# Swapping side chains on a nanobody against Peptidase B

The target was Peptidase B from Enterobacterales, possibly just one domain of it.

Target sequence: MTTETMQITLSHQPADARWGEKALLSTNNDGITIHLTGNGKLGAIQRAARKIDGQGIRQVTLAGEGWGLEQSWAFWQGFRGPKGQRSVEWPQLSADDRQELDRRLKIVDWVRDTINMPAEDLGPEQLRPAPLT

Starting nanobody, numbered sequentially along its chain: QVQLQESGGGLVQAGGSLRLSCAASRSLGLLNYMNWYRQPPGMQRELVATIDIIGNTDYADSVKGRFTISRDRARNTVYLQMNSLKPEDTGVYYCNANVKWSRSSPVEDYWGQGTQVTVSS

Predicted structure:
């Protein structure tokens, strides 16, 4: 069974004035927008992802412009939690960037799993997360 | 189809507190706002507080610092904590949801039946 994911976009413009020019996040008809108007844009992505996870949102799509390897990784670092499954539909990355992302994801899973649980074996260009149950 | 049911209203002395609850009959759609409105006697219904899916809130100037909107997504419930109540806060309080069931769907609008809040002097 497939459910619609929360669409997450990036913007370099401030949020609608009703939320304040410095708002990190806004919602719209398509999903959630992260507003990257200050310094430290990767840190802002990570903080935004942490806040999104804190709202109980567990299935997301990284959509629109600006989601390169480093932005996608920063989002994951904030979105991942200590418990429960999360899923991210990753942006379309180059084959090299996707391989690097997959390598980083495997390393983090290995470090967090101090017991011998197999890491998910994904080849280049395969989507994460685990199959539907 | 969503049904909204308010509770927690009643009679309270000025300076007191009440907590309103609004339970939705099912989980709301992917994109939504939850709002509290009130209608004072003989006056138009007015927006009091709003909360979006990421927890951003906004308040009418007349209630800022005294009222807090919050939600429990697991229970499909939104709350309005009302502190330092004044006689001017008297009215029927309505829960309202603005919902998009999918990114391509139009916004749908749902209202509760209302709960009476009366603040005596």
């Amino acid at each position: 069974m497939t459910t619609e994911t929360m669409q997450i976009t990036l913007s370099h413009q401030p949020a609608d004035a009703r939320w304040g020019e410095k708002a990190l996040l806004s919602t719209n008809n398509d999903g959630i927008t992260i507003h990257l108007t200050g310094n430290g844009k990767l840190g802002a992505i990570q903080r935004a992802a942490r806040k999104i996870d804190g709202q109980g949102i567990r299935q997301v799509t990284l959509a629109g412009e600006g989601w390169g390897l480093e932005q996608s990784w920063a989002f994951w670092q904030g979105f991942r939690g200590p418990k429960g499954q999360r899923s991210v539909e990753w942006p379309q990355l180059s084959a090299d960037d996707r391989q690097e992302l997959d390598r980083r994801l495997k390393i983090v899973d290995w470090v967090r799993d101090t017991i011998n649980m197999p890491a998910e074996d994904l080849g280049p260009e395969q989507l994460r997360p685990a199959p539907l149950t | 189809q969503v049904q909204l049911q308010e509770s927690g209203g009643g009679l309270v002395q000025a300076g007191g507190s009440l907590r309103l609850s609004c339970a939705a009959s099912r989980s709301l759609g992917l994109l939504n706002y939850m709002n509290w409105y009130r209608q004072p006697p003989g006056m138009q219904r007015e927006l009091v507080a709003t909360i979006d899916i990421i927890g951003n809130t906004d308040y009418a100037d007349s209630v800022k610092g005294r009222f807090t909107i919050s939600r429990d997504r697991a229970r499909n419930t939104v709350y309005l904590q009302m502190n330092s109540l004044k006689p001017e806060d008297t009215g029927v309080y309505y829960c309202n949801a603005n919902v998009k069931w999918s990114r391509s769907s139009p916004v749908e609008d749902y209202w509760g039946q209302g709960t009476q809040v009366t603040v005596s002097s």

The structures here were computed rather than measured, so read every effect on binding as a prediction.

## CDR1 and CDR2 along the target's strands

The first candidate was I54→L, in the binder's CDR2, where isoleucine lay against target strand residues L25, S26, T27 and I32. The predicted call on I54→L: worse. The leucine variant could not be placed reliably on the target, and the starting design remained the baseline. Leucine is just as greasy as isoleucine but branches one carbon farther from the backbone, so this spot may care about shape.

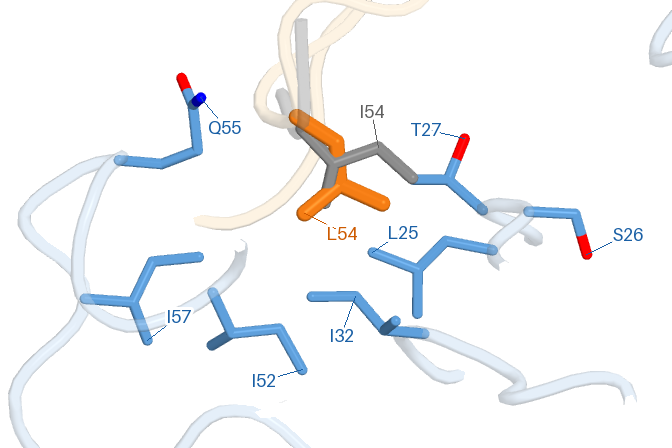
Binder swap I54→L near target L25, S26, T27 and I32, with the old side chain gray, the new one orange and target residues blue. The close-ups each come from a single predicted structure, whose polar contacts are dashed; the text counts only contacts that most of the models share.

Next came Y33→F in CDR1, removing the hydroxyl from a tyrosine that hydrogen-bonded to target R18 and T27. Set against the baseline, the variant was predicted to bind tighter, and it became the new baseline. The phenylalanine ring rested on target W19 and T27, while binder L30 lost touch with target T5, and binder I54 with T27. The tyrosine's hydrogen bonds were apparently dispensable, perhaps because they did not repay the cost of pulling its hydroxyl out of water.

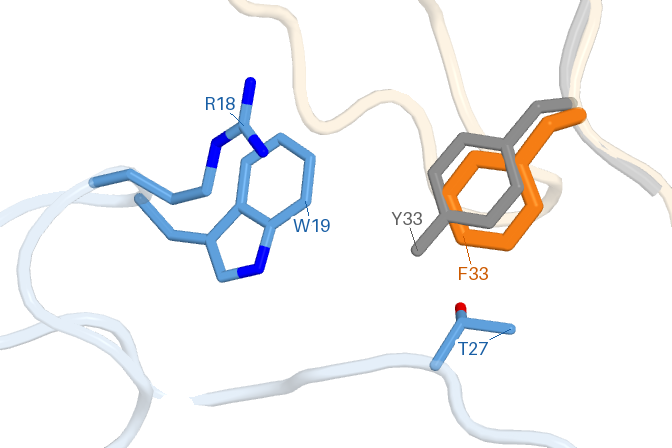
Binder swap Y33→F beside target R18, W19 and T27.

## The CDR3 loop and its partners

D58→N/K100→R changed two charged residues. Binder D58, in CDR2, had leaned on target R18 and W19 and formed a salt bridge with R18, while K100, in CDR3, sat against target N29. With both swaps in, binding was expected to weaken, so neither was kept. N58 only grazed R18, and R100 only grazed N29 and D30. Binder L30 regained target T5, but binder R103 lost D30. A neutral amide cannot form a salt bridge, which is a plausible explanation, though the two swaps were not separated.

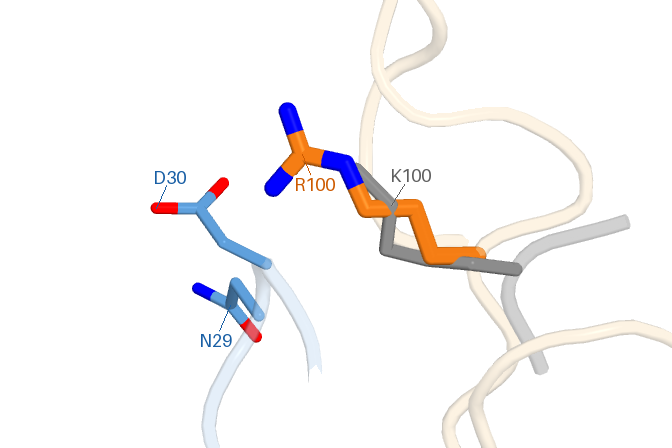
Binder swap K100→R beside target N29 and D30.

V99→A/R103→G/V107→I fell entirely within CDR3. V99 had no lasting target contact, and V107 only brushed target N29. R103 was much busier: it lay against target E4, Q7 and D30, formed a salt bridge with E4, and made backbone-mediated hydrogen bonds with E4 and T5. I read the prediction for this trio as a large loss for binding. No dependable arrangement of the complex emerged, and the baseline stood. Glycine removes the whole side chain and loosens the loop, making R103→G my suspect, but the valine swaps could also have disturbed CDR3.

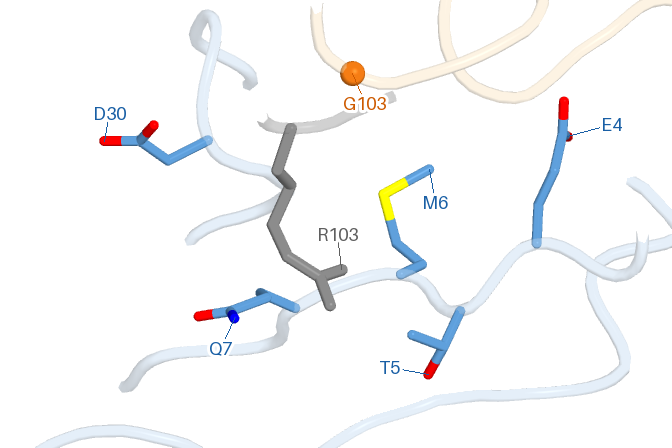
Binder swap R103→G near target E4, T5, M6, Q7 and D30.

## Around target L25 and the N-terminal stretch

N56→D altered a CDR2 asparagine that rested on target W19 and hydrogen-bonded to the backbone of target L25. The computed verdict on N56→D: far worse. The variant found no convincing position on the target and was dropped. Aspartate has nearly the same shape as asparagine, but it is charged and normally cannot donate a side-chain hydrogen bond. That would be a poor match if the L25 backbone needs a donor.

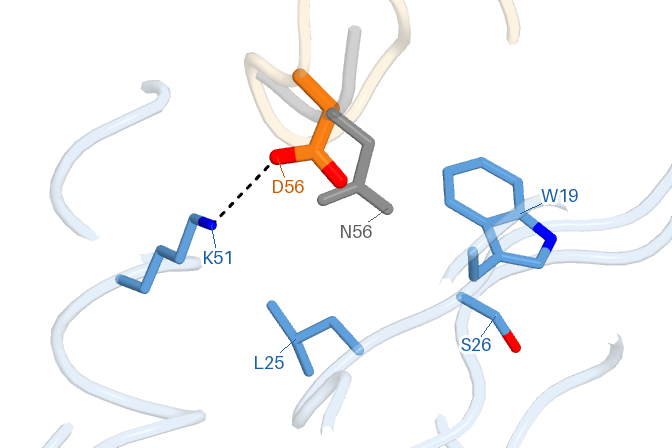
Binder swap N56→D near target W19, L25, S26 and K51.

I53→E/T57→Q/R103→N reached across CDR2 and CDR3. Binder I53 nestled against target M6, T27 and I32, T57 skimmed W19, and R103 held its contacts along E4, T5, Q7 and D30. This variant was modelled as binding much more weakly than the baseline. Its placement was uncertain, and it went no further. Glutamate would put a charge on a mostly nonpolar patch, and asparagine lacks arginine's reach. Either could have been costly, and the effect of T57→Q was hidden among them.

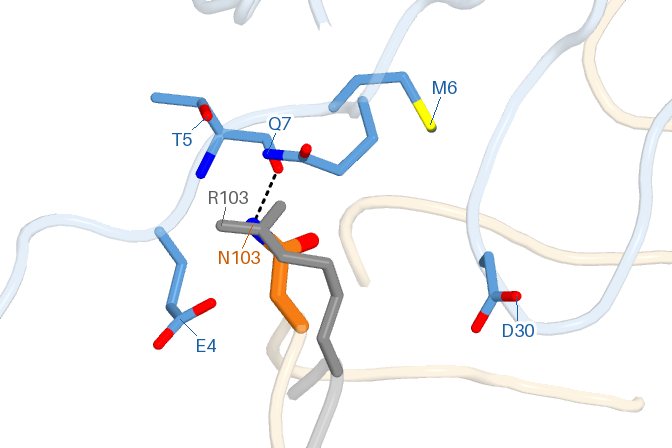
Binder swap R103→N near target E4, T5, M6, Q7 and D30.

L30→V/T57→I/R103→Y revisited two of those positions and added CDR1's L30, which touched target E4 and M6. As before, T57 was at the fringe of W19 and R103 lay along E4, Q7 and D30. Introducing the three together was predicted to weaken binding sharply, and the baseline stayed. With no trustworthy structure of this complex, there were no new contacts to read. A shorter valine might fall short of M6, but this candidate could not show which swap was responsible.

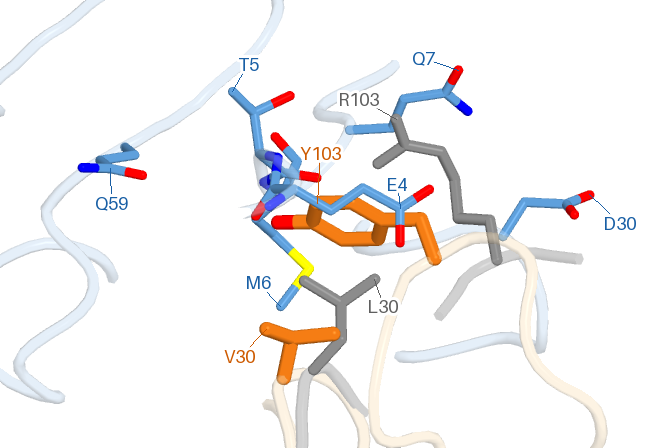
Binder swaps R103→Y and L30→V near target E4, T5, M6, Q7 and D30, with the variant laid onto the earlier design's pose.

## Contacts near target T27 and E4

F33→Y/S102→A restored the starting tyrosine where the binder's phenylalanine lay on target W19 and T27, and trimmed a CDR3 serine that had only slight contact with target E4. As I see it, the pair was a predicted loss for binding, and it was not carried forward. Y33 hydrogen-bonded to T27, and A102 made no steady contact. Binder I54 recovered T27 and binder K100 gained a hydrogen bond to the N29 backbone, but R103 lost its salt bridge with E4. The result agreed with the earlier preference for phenylalanine over tyrosine, although S102→A may have contributed.

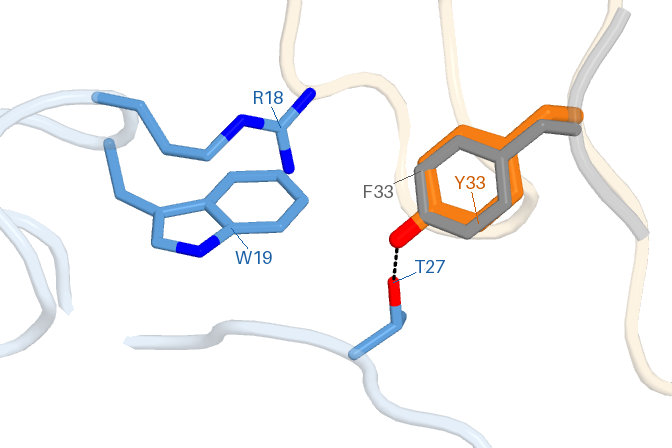
Binder swap F33→Y beside target R18, W19 and T27.

In I54→V/R103→Y, the outgoing isoleucine touched target L25, S26 and I32, and the outgoing arginine was the one salt-bridged to target E4. The prediction for this pair: better. Both swaps entered the baseline.

V54 kept L25 and I32 while letting go of S26. Y103 gave up the salt bridge but preserved the arginine's other contacts and added a hydrogen bond to the backbone of target Q7. Position 103 evidently did not require a positive charge, and a broad ring with a polar tip may suit it. Valine, unlike leucine, retains isoleucine's branching next to the backbone. Neither swap can claim the gain alone, but tyrosine at 103 now looked an unlikely sole cause of the L30→V/T57→I/R103→Y result.

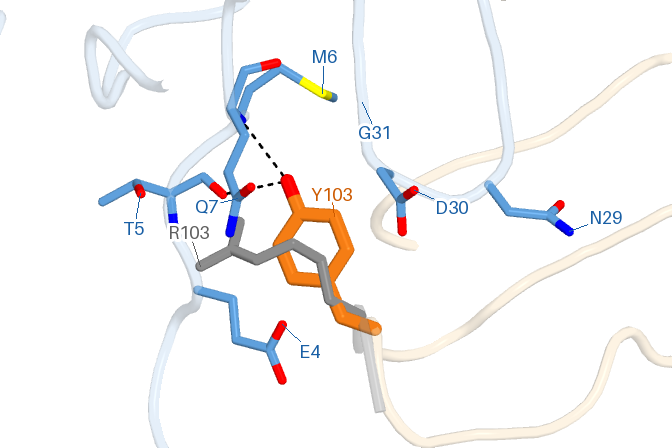
Binder swap R103→Y among target E4, T5, Q7, N29 and D30.

L30→F put an aromatic ring in place of the CDR1 leucine touching target E4 and M6. Compared with the baseline, the variant was expected to bind more weakly, so leucine stayed. F30 reached the same target residues, and binder S102 moved against E4, but binder Y103 lost its backbone hydrogen bond to E4. The bulkier ring may have crowded the spot where CDR1 and CDR3 both meet the target's N-terminal stretch.

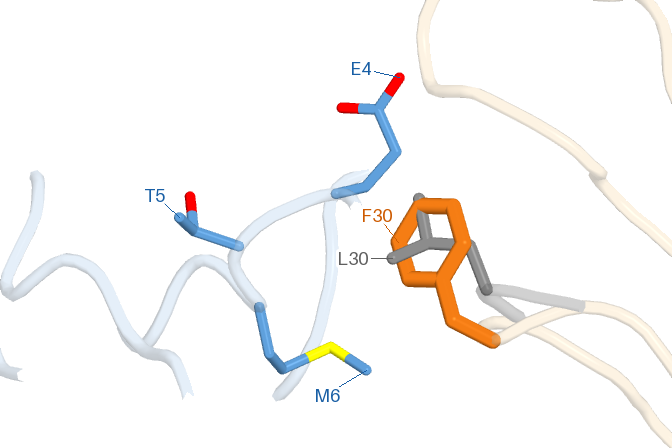
Binder swap L30→F beside target E4, T5 and M6.

## The CDR2 edge by target W19

N56→D then came up again, now on the baseline carrying V54 and Y103. The asparagine still sat on target W19 and bonded to the L25 backbone. With aspartate introduced, binding was once more predicted to weaken greatly. The variant again lacked a reliable placement and was discarded. Seeing this in two backgrounds suggested a local chemical requirement.

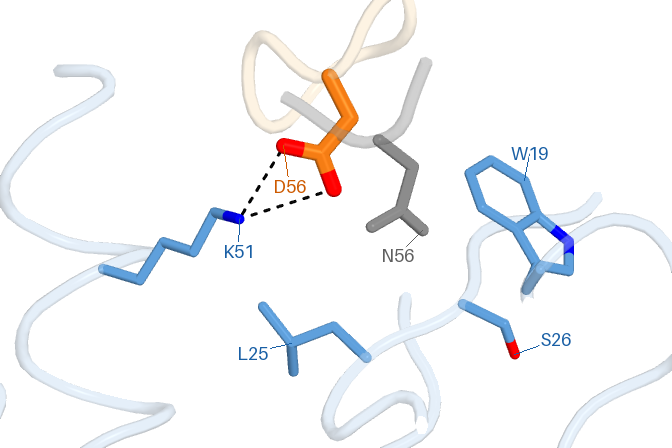
Binder swap N56→D on the updated baseline, near target W19, L25, S26 and K51.

N56→V replaced the same asparagine, with the same W19 and L25 contacts, by an uncharged, nonpolar residue. To my eye, the computed result was a large loss for binding, and N56 stayed. This time the contacts were readable: valine still touched W19, but the hydrogen bond to L25 was gone. Aspartate's charge was therefore probably not the whole story, since both replacements lacked asparagine's donor group.

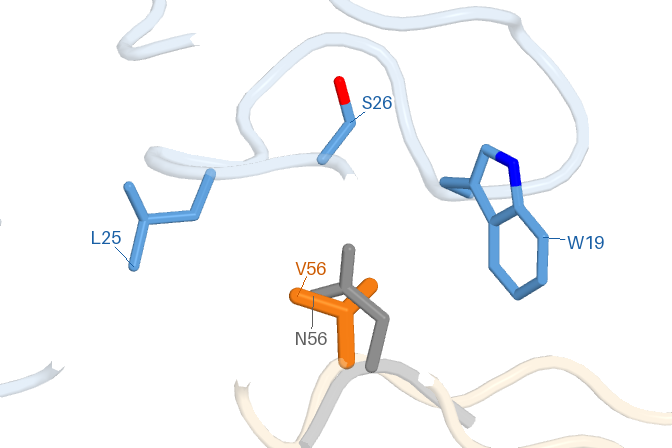
Binder swap N56→V beside target W19, L25 and S26.

## Across the CDR loops

F33→S/G55→R/V107→N changed one residue in each CDR. Binder F33 lay on target W19 and T27, G55 had no steady contact, and V107 brushed N29. The modelled call on the three: better, and all joined the baseline.

R55 made a new hydrogen bond to target Q55, S33 had no lasting contact, and N107 remained marginal at N29. Binder V54 picked up T27, while binder T50 left W19 and binder D52 stopped pressing against T27. Arginine's long reach to a polar partner is an appealing explanation, but it was never tested alone. The ring at 33 was not essential, at least in this combination.

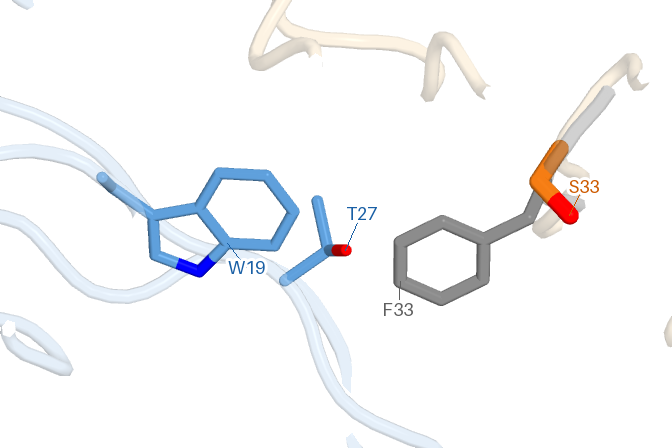
Binder swap F33→S near target W19 and T27.

V54→I/N56→S/D58→N stayed within CDR2. Binder V54 covered target L25, S26, T27 and I32, N56 held W19 and the L25 backbone, and D58 paired with R18. Next to the baseline, this variant was predicted to bind far more weakly, and it was set aside. I54 extended its contacts to target Q55, but S56 kept only W19, and N58 scarcely reached R18. Binder I53 also lost T27, and Y103 came away from E4. Serine can donate a hydrogen bond but may be too short here. The missing L25 bond and R18 salt bridge both echoed earlier losses, though their shares could not be separated.

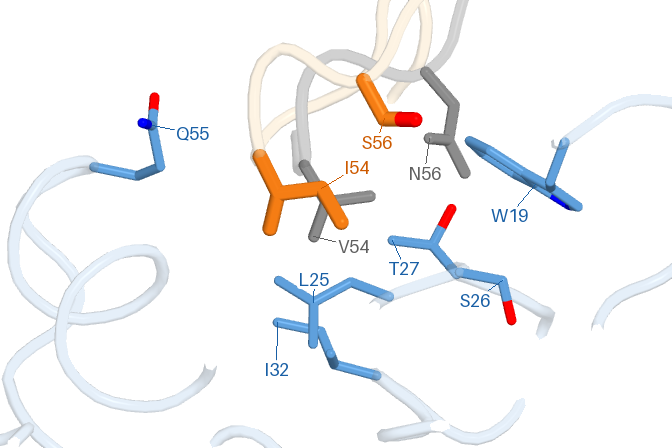
Binder swaps V54→I and N56→S near target W19, L25, S26, T27, I32 and Q55.

L30→F/D52→E/S102→D involved a leucine resting on target M6, a CDR2 aspartate hydrogen-bonded to target T27, and a serine at the edge of target E4. With these swaps introduced, binding was expected to fall steeply. No credible placement was found, and the baseline held. L30→F had already been unfavorable alone. A longer glutamate might also overshoot T27, and an aspartate near E4 might be repelled, but both ideas remained guesses.

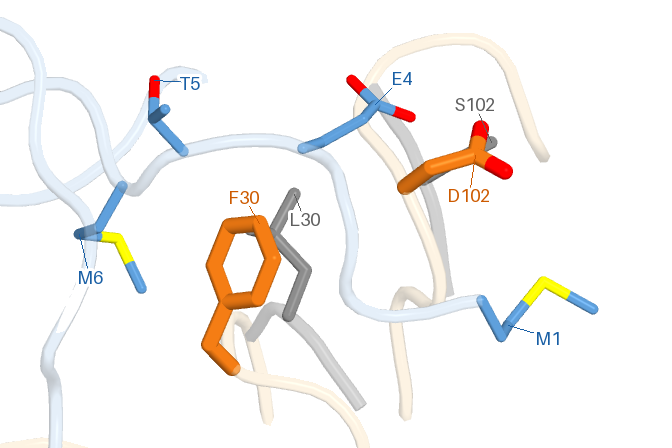
Binder swaps L30→F and S102→D near target M1, E4, T5 and M6, with the variant laid onto the earlier design's pose.

## What this surface asks of a binder

The best design overall carried Y33→S/I54→V/G55→R/R103→Y/V107→N. It was predicted to bind far better than the starting nanobody, with a confidently modelled interface.

Final sequence: QVQLQESGGGLVQAGGSLRLSCAASRSLGLLNSMNWYRQPPGMQRELVATIDIVRNTDYADSVKGRFTISRDRARNTVYLQMNSLKPEDTGVYYCNANVKWSYSSPNEDYWGQGTQVTVSS

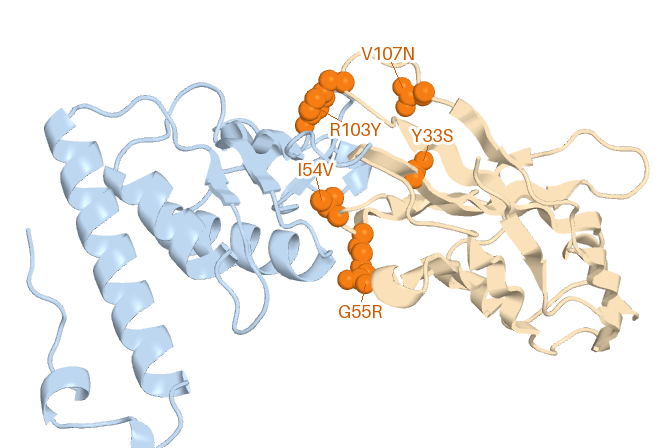
The final complex, with the target pale blue, the binder pale orange and side chains that differ from the start shown as orange spheres.

The predictions favor a nonpolar center built from aliphatic side chains: binder L30 and L31 on target M6, I53 on M6, T27 and I32, and a beta-branched residue such as valine at 54, over L25, S26, T27 and I32.

Around it, they favor well-placed polar groups. The clearest case is asparagine at binder position 56, touching target W19 and bonding to the L25 backbone. Binder D58 pairs with target R18, D52 bonds to T27, and both R55 and framework R73 reach Q55. In CDR3, a large side chain such as tyrosine at 103 lies along target E4, Q7 and D30 and bonds to the nearby backbone, with binder K100 on N29 and W101 on M1. Several of these roles rest on modelled contacts or grouped swaps alone.

The single swaps argue against aspartate or valine at 56, leucine at 54, phenylalanine at 30 and tyrosine at 33. More tentatively, the predictions discourage neutralizing D58, putting a charge at 53 or shrinking the side chain at 103.